Our target is an HK97 gp10 family phage protein from Thermus: MAKDWEAALAIPQNLVAVGNAAFRRLVDDVVRRAQENASLGRPGLIPRTGKLHKSITKGPYKQWTPGSYGEQRVYSDLIYARVHEYGATIRPKRGPYLVFRLWNFSDTDRPTGPWRRARQVVIPPRPFLGPAAKDATAHWPEYVRDALEYIGEYIGRQLP

We start from this 64-residue minibinder: MHFDGNGVTYTFNPNAEKLLEIIVKIYAAKDKEGYSEEERKKLKKEADELLDELIKEWEEKVKQ

Computed backbone of the complex, before any changes:
């Protein structure tokens, strides 16, 4: 009985399925939380067009197997994603002033708000990804326990 | 986990032998015909302890 169950669980597919179920759920939770965080705040120096939310995606999935490792990235290719996350101090490269427009809520592709002129621009951070990763990681024990309970019950039904 | 400006990368490499042992003990703890109630309680306790270790190990890797 127990020996037959152990032999069935030696099948690498079952082990891999349990391990990767929790991993995939963690990464999906990071995406969901990052998208929620990216939808907060008011436009101004940084747009609120919905593009950041929509740009948050997963990189190539590398499944974990024994003897190797699983890997997946959550990221945004949007040009201002890093500035949104970490902030920035922007100074003029050649002239005495930066000249730019602020973003309005209705803007989709370019800023149409008031023109501004400044010797520098300080953009405060509005992190969306860091908090998402922290919060999702705090739920990791739940994802692992759920994956083990579901797979253990399924495997138990399949053994004589 | 690793931040790289506009993204975060997760690396997952749990202890495969420990995870297998946990799965085996969870299944055995549900087998009323194969084990006494006392044996099943012991198996469940052992699985929970191993799971706590596995989770802690993984969390430390994620934070690094």

At the site, the binder's strand pairs with the target's backbone at Gly70, Gln72 and Val74, setting binder Tyr10 and Phe12 against target Phe23. The binder's first helix covers target Trp5, Leu9, Leu15 and Leu148, while its second meets target Trp140, Pro141 and Arg145. However plausible, all structures and binding effects here are computed predictions, not measurements.

In round one we examine G5I, G7W and D52Q, and predicted binding is greatly diminished. The two glycines only grazed the target, while binder Asp52 formed a salt bridge with target Arg145. The variant cannot be placed reliably, so we cannot separate added bulk from lost charge. The starting design remains our best so far, the incumbent.

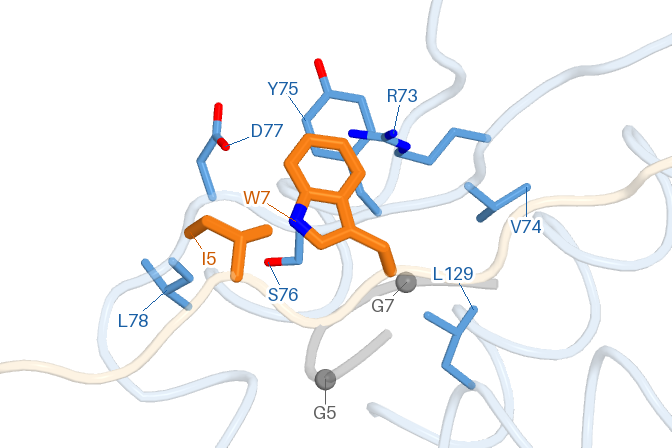
G7W and G5I near target Arg73, Tyr75 and Leu129, with old side chains gray, new ones orange and target residues blue. Throughout, dashed lines are the polar contacts of just the one model drawn; some don't hold up in repeat predictions, and the text doesn't count them.

Next to the incumbent, round two's V8A and L19I variant is predicted to bind far worse. Binder Val8 rested on target Leu129, and binder Leu19 on target Leu15 and Trp64. Those hydrophobic fits may suffer, but there is no dependable complex to inspect.

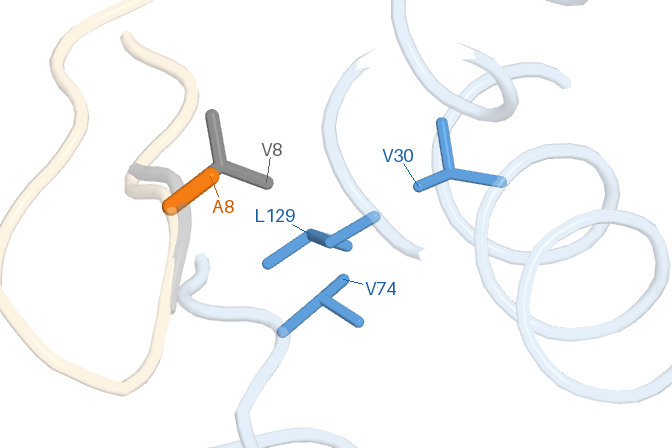
V8A beside target Val30, Val74 and Leu129.

Round three evaluates L19F, L20K and D52M, and the result is a tighter predicted binder. Binder Phe19 keeps the leucine's partners and adds target Gly19 and Val144, while binder Lys20 lies against target Leu9 and Leu15, which its predecessor only brushed. Binder Met52 trades the salt bridge for contact with target Thr137, Trp140 and Pro141. Broader nonpolar coverage probably helps, though no mutation is isolated. All three carry forward.

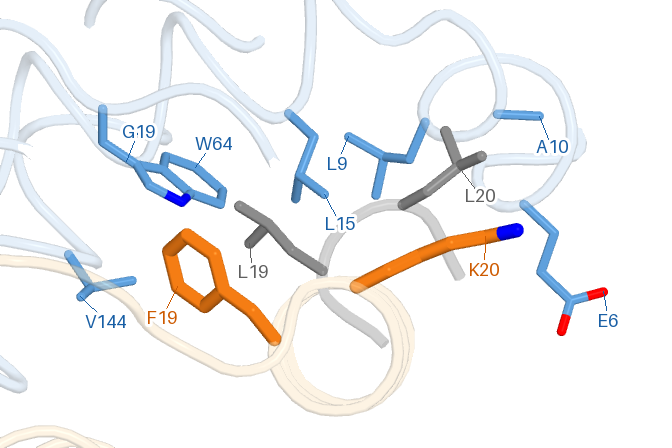
L19F and L20K among target Leu9, Leu15, Trp64 and Val144.

As far as predicted binding goes, round four's T9D and D31I are about neutral. Binder position 9 leaves target Glu71 for a salt bridge with target Arg73, while position 31 loses its faint touch on target Trp5. The new charge pair brings no evident net gain, and the incumbent stays.

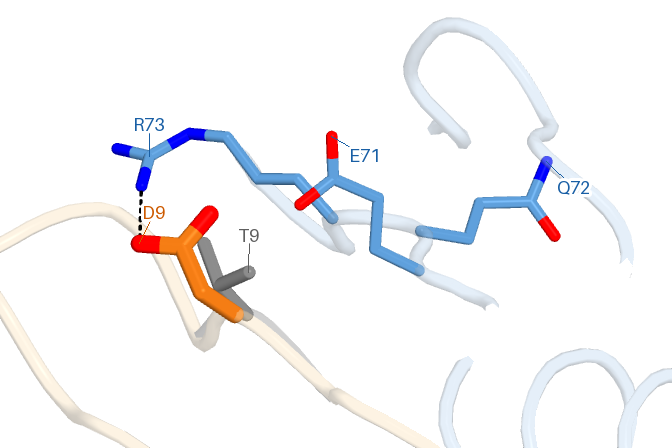
T9D alongside target Glu71, Gln72 and Arg73.

In round five, the G5D and A16M mutations leave predicted affinity much as it was. Binder Asp5 reaches target Arg82, and binder position 16 exchanges target Pro66 for Pro12, Leu15 and Trp64. Extra contact need not mean improvement, and neither is kept.

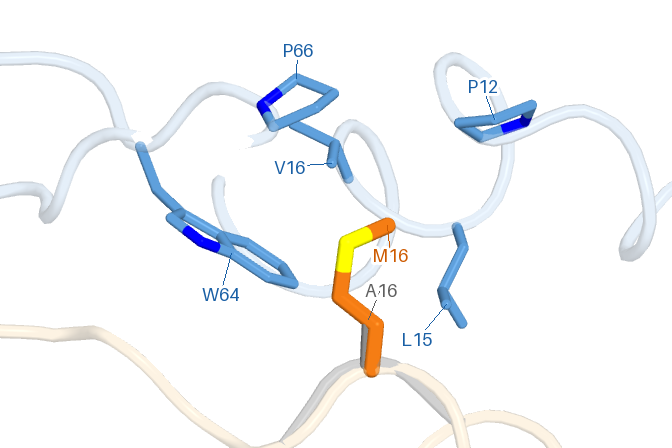
A16M near target Pro12, Leu15, Trp64 and Pro66.

Round six examines F19R and K44I, and modelled binding is sharply diminished. Binder Phe19 sat among target Leu15, Trp64 and Val144, and binder Lys44 touched target Arg145. No convincing complex emerges. Putting a charge in that oily pocket is a likely cost, though the mutation at 44 may contribute.

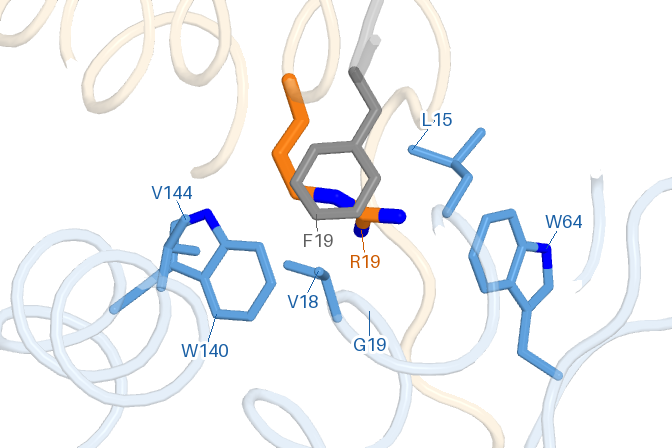
F19R, laid onto the earlier design's pose, amid target Leu15, Trp64 and Val144.

Compared with the incumbent, round seven's L51W and M52G variant is expected to bind worse. Binder Trp51 keeps the leucine's neighbours, but Gly52 has no side chain to cover target Thr137, Trp140 and Pro141. Binder Lys44 also loses its hydrogen bond and packing with target Arg145. Either loss could matter.

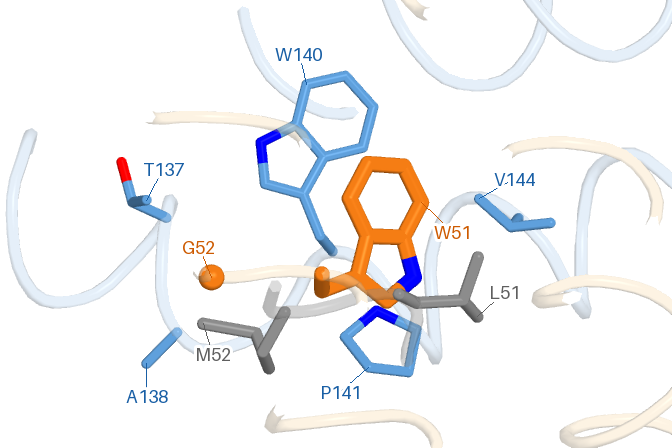
L51W and M52G by target Thr137, Trp140, Pro141 and Val144.

It is G7L and I23W that we evaluate in round eight, and the binder comes out looser in prediction. Binder Leu7 now meets target Arg73 and Tyr75, and binder Trp23 spreads to target Asn14, Leu15, Val18 and Gly152. Yet binder Asp4 and Asn6 lose their polar links to target Arg73, suggesting that the added bulk displaces the binder's loop.

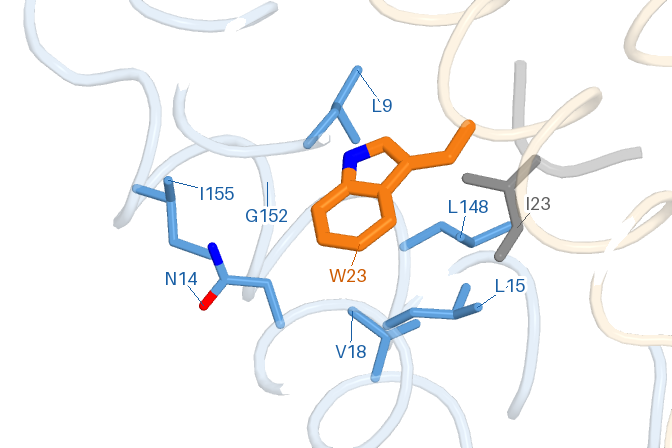
I23W among target Leu9, Leu15, Val18 and Leu148.

For predicted binding, round nine's P14Q, Y27K and K30R are strongly detrimental. Binder Gln14 still touches target Trp64, and binder Arg30 gains a hydrogen bond to target Arg145's backbone. Binder Lys27 stays against target Trp5 and Leu148 but loses the tyrosine's hydrogen bond. A charge on that nonpolar surface, or a loop without proline's stiffness, may be responsible.

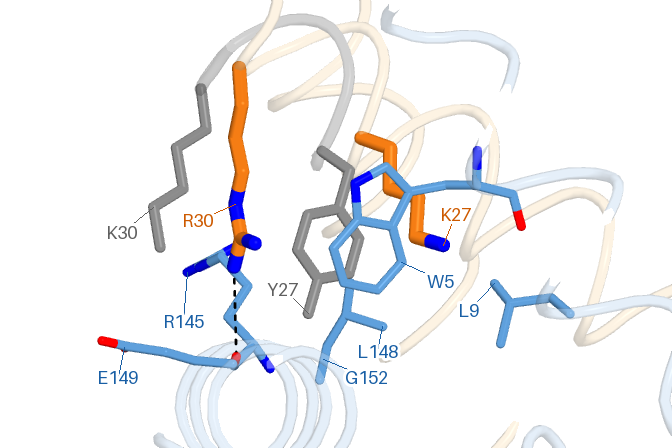
Y27K and K30R near target Trp5, Arg145 and Leu148.

Round ten's F12Y and I55L mutations roughly preserve predicted affinity. Binder Tyr12 keeps the strand pairing and its contact with target Phe23 and Trp140, though no longer with Gly19 or Trp64. Binder Leu55 meets target Trp140 just as isoleucine did. The incumbent stands.

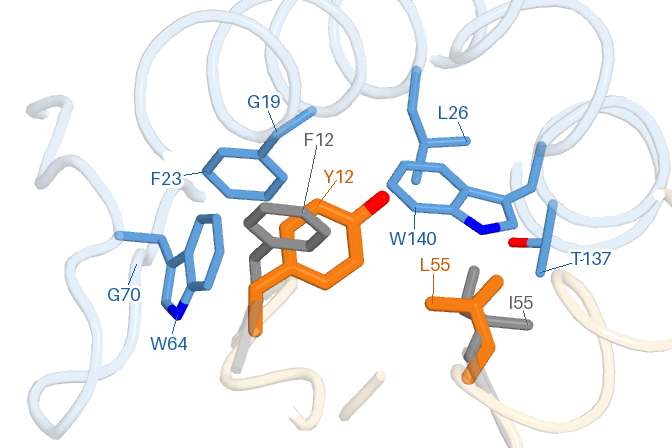
F12Y and I55L with target Phe23, Trp64 and Trp140.

In round eleven we examine N13Q, I23L and K30R, and computed binding is essentially unaffected. Binder Gln13 stays on target Tyr69, binder position 23 swaps target Leu148 for Val18, and binder Arg30 hardly reaches the target. None is kept, but K30R now looks an unlikely sole cause of round nine's drop.

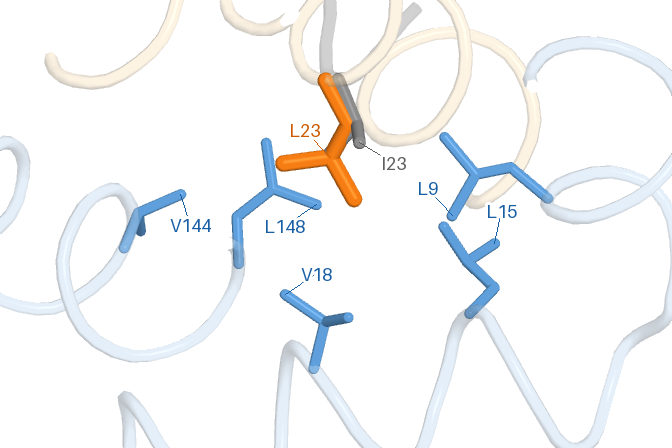
I23L beside target Leu9, Val18 and Leu148.

Against the incumbent, round twelve's F12E and M52F variant is predicted to bind far worse. Binder Phe12 nestled among target Phe23, Trp64 and Trp140, and binder Met52 also leaned on that last residue. The variant finds no reliable placement. Burying a carboxylate among aromatic rings is probably costly, although Phe52 is not tested separately.

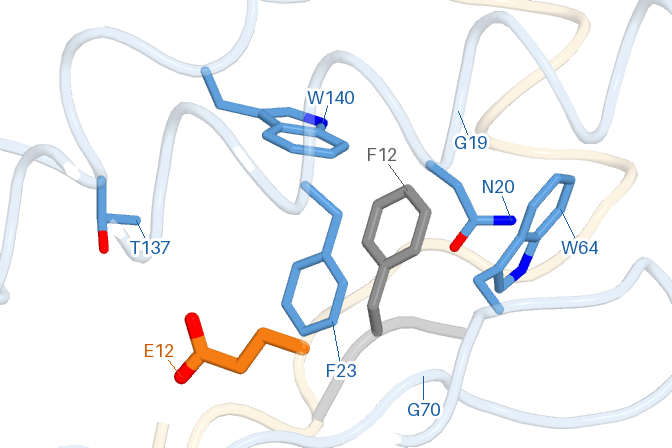
F12E amid target Phe23, Trp64 and Trp140.

Round thirteen evaluates K44Y and D48P, giving a looser predicted binder. Both binder positions engaged target Arg145, Lys44 through a backbone hydrogen bond and Asp48 through a salt bridge, and both links disappear. Binder Pro48 still touches target Pro141, but proline may also distort the binder's helix.

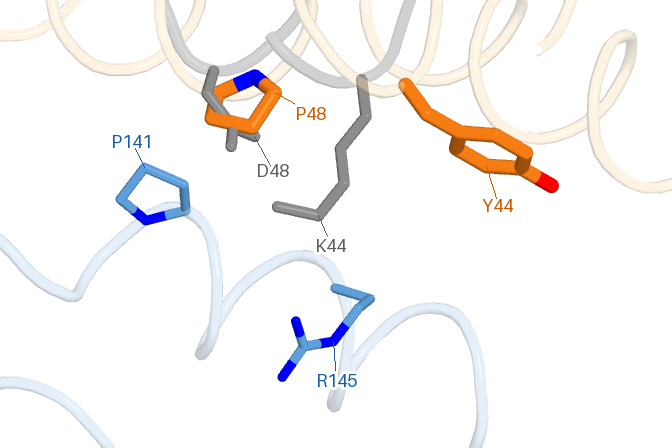
D48P and K44Y next to target Pro141 and Arg145.

As for round fourteen, F12E and L51F are severely detrimental to modelled binding. The aromatic pocket again loses binder Phe12, binder Leu51 is replaced beside target Pro141 and Val144, and no trustworthy complex results. Two such drops sharing Glu12 make the glutamate our main suspect.

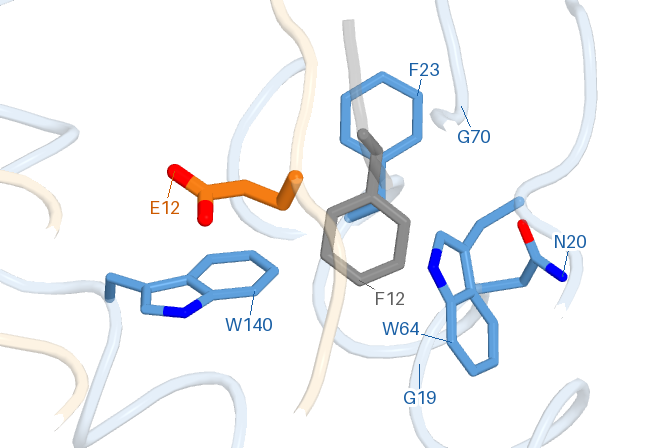
F12E with target Gly19, Asn20, Phe23 and Trp64.

In round fifteen, the A16P, Y27M and M52D mutations compromise predicted affinity. Binder position 16 loses target Pro66, and binder Met27 keeps target Trp5 and Leu148 without the tyrosine's hydrogen bond. Binder Asp52 makes no lasting contact, not even its original salt bridge. As in round seven, losing Met52 may contribute.

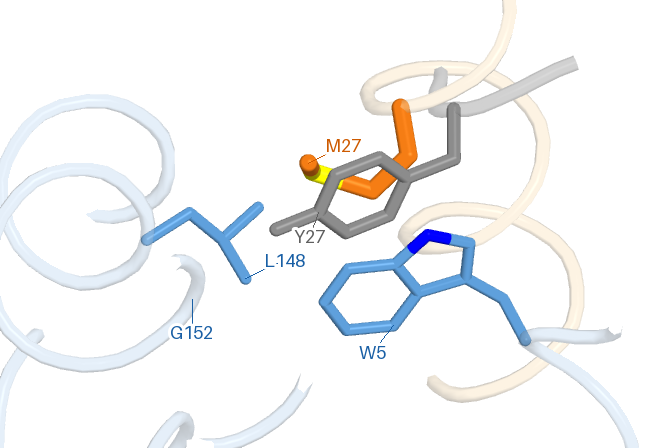
Y27M near target Trp5, Leu148 and Gly152.

Round sixteen examines G5N and N13S, and predicted binding is about unchanged. Binder Asn5 adds a hydrogen bond to target Arg82, while binder Ser13 remains on target Tyr69. Both loop positions seem tolerant of polar replacements, and we keep the incumbent.

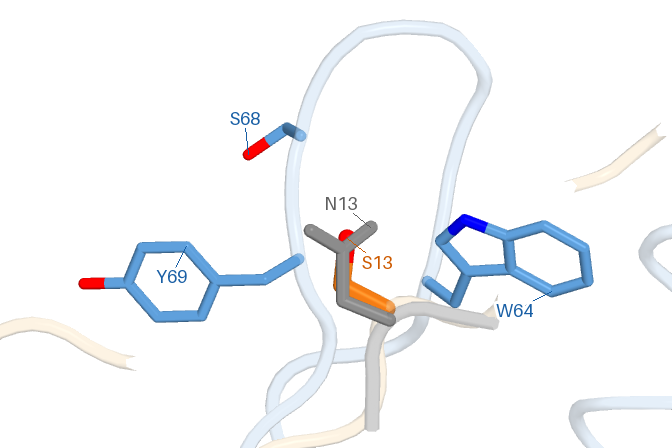
N13S beside target Trp64, Ser68 and Tyr69.

Next to the incumbent, round seventeen's Y10F and Y27M variant is predicted to bind better. Binder Phe10 gives up the hydroxyl's hydrogen bonds to target Ala133 and Thr137, and contact with target Leu26, but retains the strand pairing and its seat on target Phe23, Val30 and Ala133. Binder Met27 again covers target Trp5 and Leu148 without a hydrogen bond. Perhaps those hydroxyls did not repay the cost of leaving water. Y27M also appeared in a losing variant, so its share is uncertain. Both carry forward.

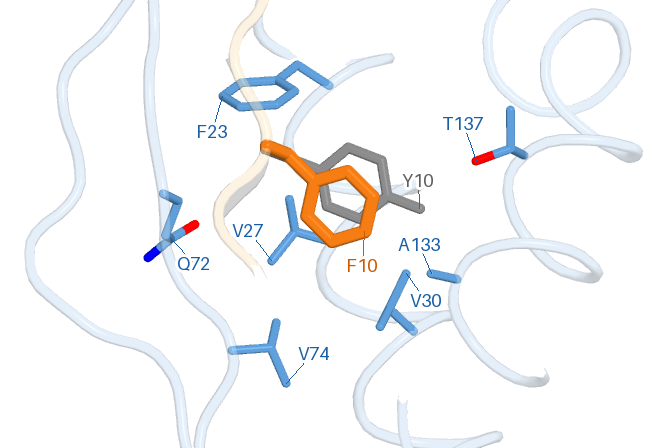
Y10F among target Phe23, Val30, Ala133 and Thr137.

It is F12L and A28N that round eighteen evaluates, and the result is a tighter predicted binder than the new incumbent. Binder Leu12 retains the phenylalanine's partners and adds target Asn20, while binder Asn28 just skims target Lys3 and Trp5, where alanine made no stable contact. Elsewhere, binder Lys20 gains a salt bridge with target Glu6. Leucine may fit the pocket more comfortably, though its effect is not isolated. Both are kept.

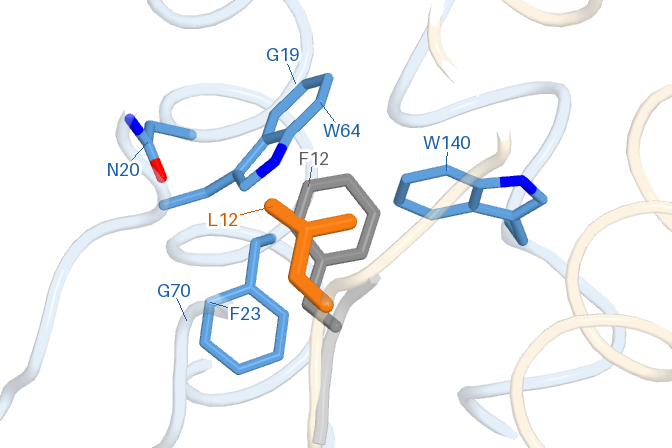
F12L amid target Asn20, Phe23, Trp64 and Trp140.

Our best design carries Y10F, F12L, L19F, L20K, Y27M, A28N and D52M, and is predicted to bind far better than the start, with a confidently modelled interface: MHFDGNGVTFTLNPNAEKFKEIIVKIMNAKDKEGYSEEERKKLKKEADELLMELIKEWEEKVKQ

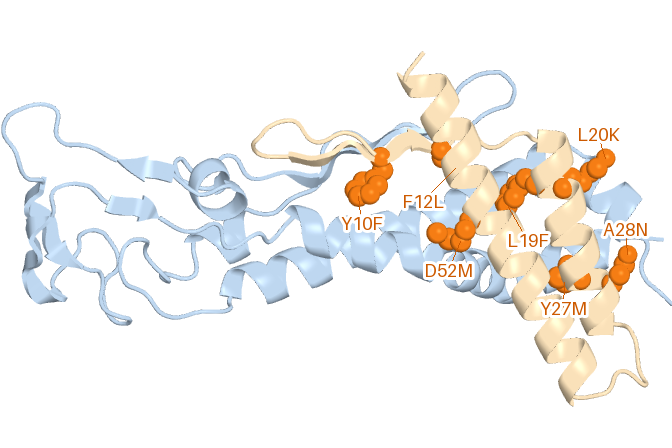
The whole final complex, with the target pale blue, the binder pale orange and side chains that differ from the start as orange spheres.

So what does this target want? The predictions favor a binder strand paired with the target's own, carrying hydrophobic side chains toward target Phe23: phenylalanine at binder position 10 and leucine at 12, where phenylalanine or tyrosine also fits. On the binder's first helix, they favor phenylalanine at 19, lysine at 20, a medium aliphatic residue at 23 and methionine at 27. On its second, they favor Leu51 and Met52 around target Trp140 and Pro141, with binder Lys44 and Asp48 engaging target Arg145.

Because mutations came in groups, the cautions are inferences. The predictions argue against charge at binder positions 12, 19 and perhaps 27, against glycine or aspartate at 52, and, more tentatively, against bulk at 7 and proline at 48. Above all, they favor well-fitted nonpolar side chains on the target's hydrophobic patches over extra polar contacts at binder positions 5 and 9.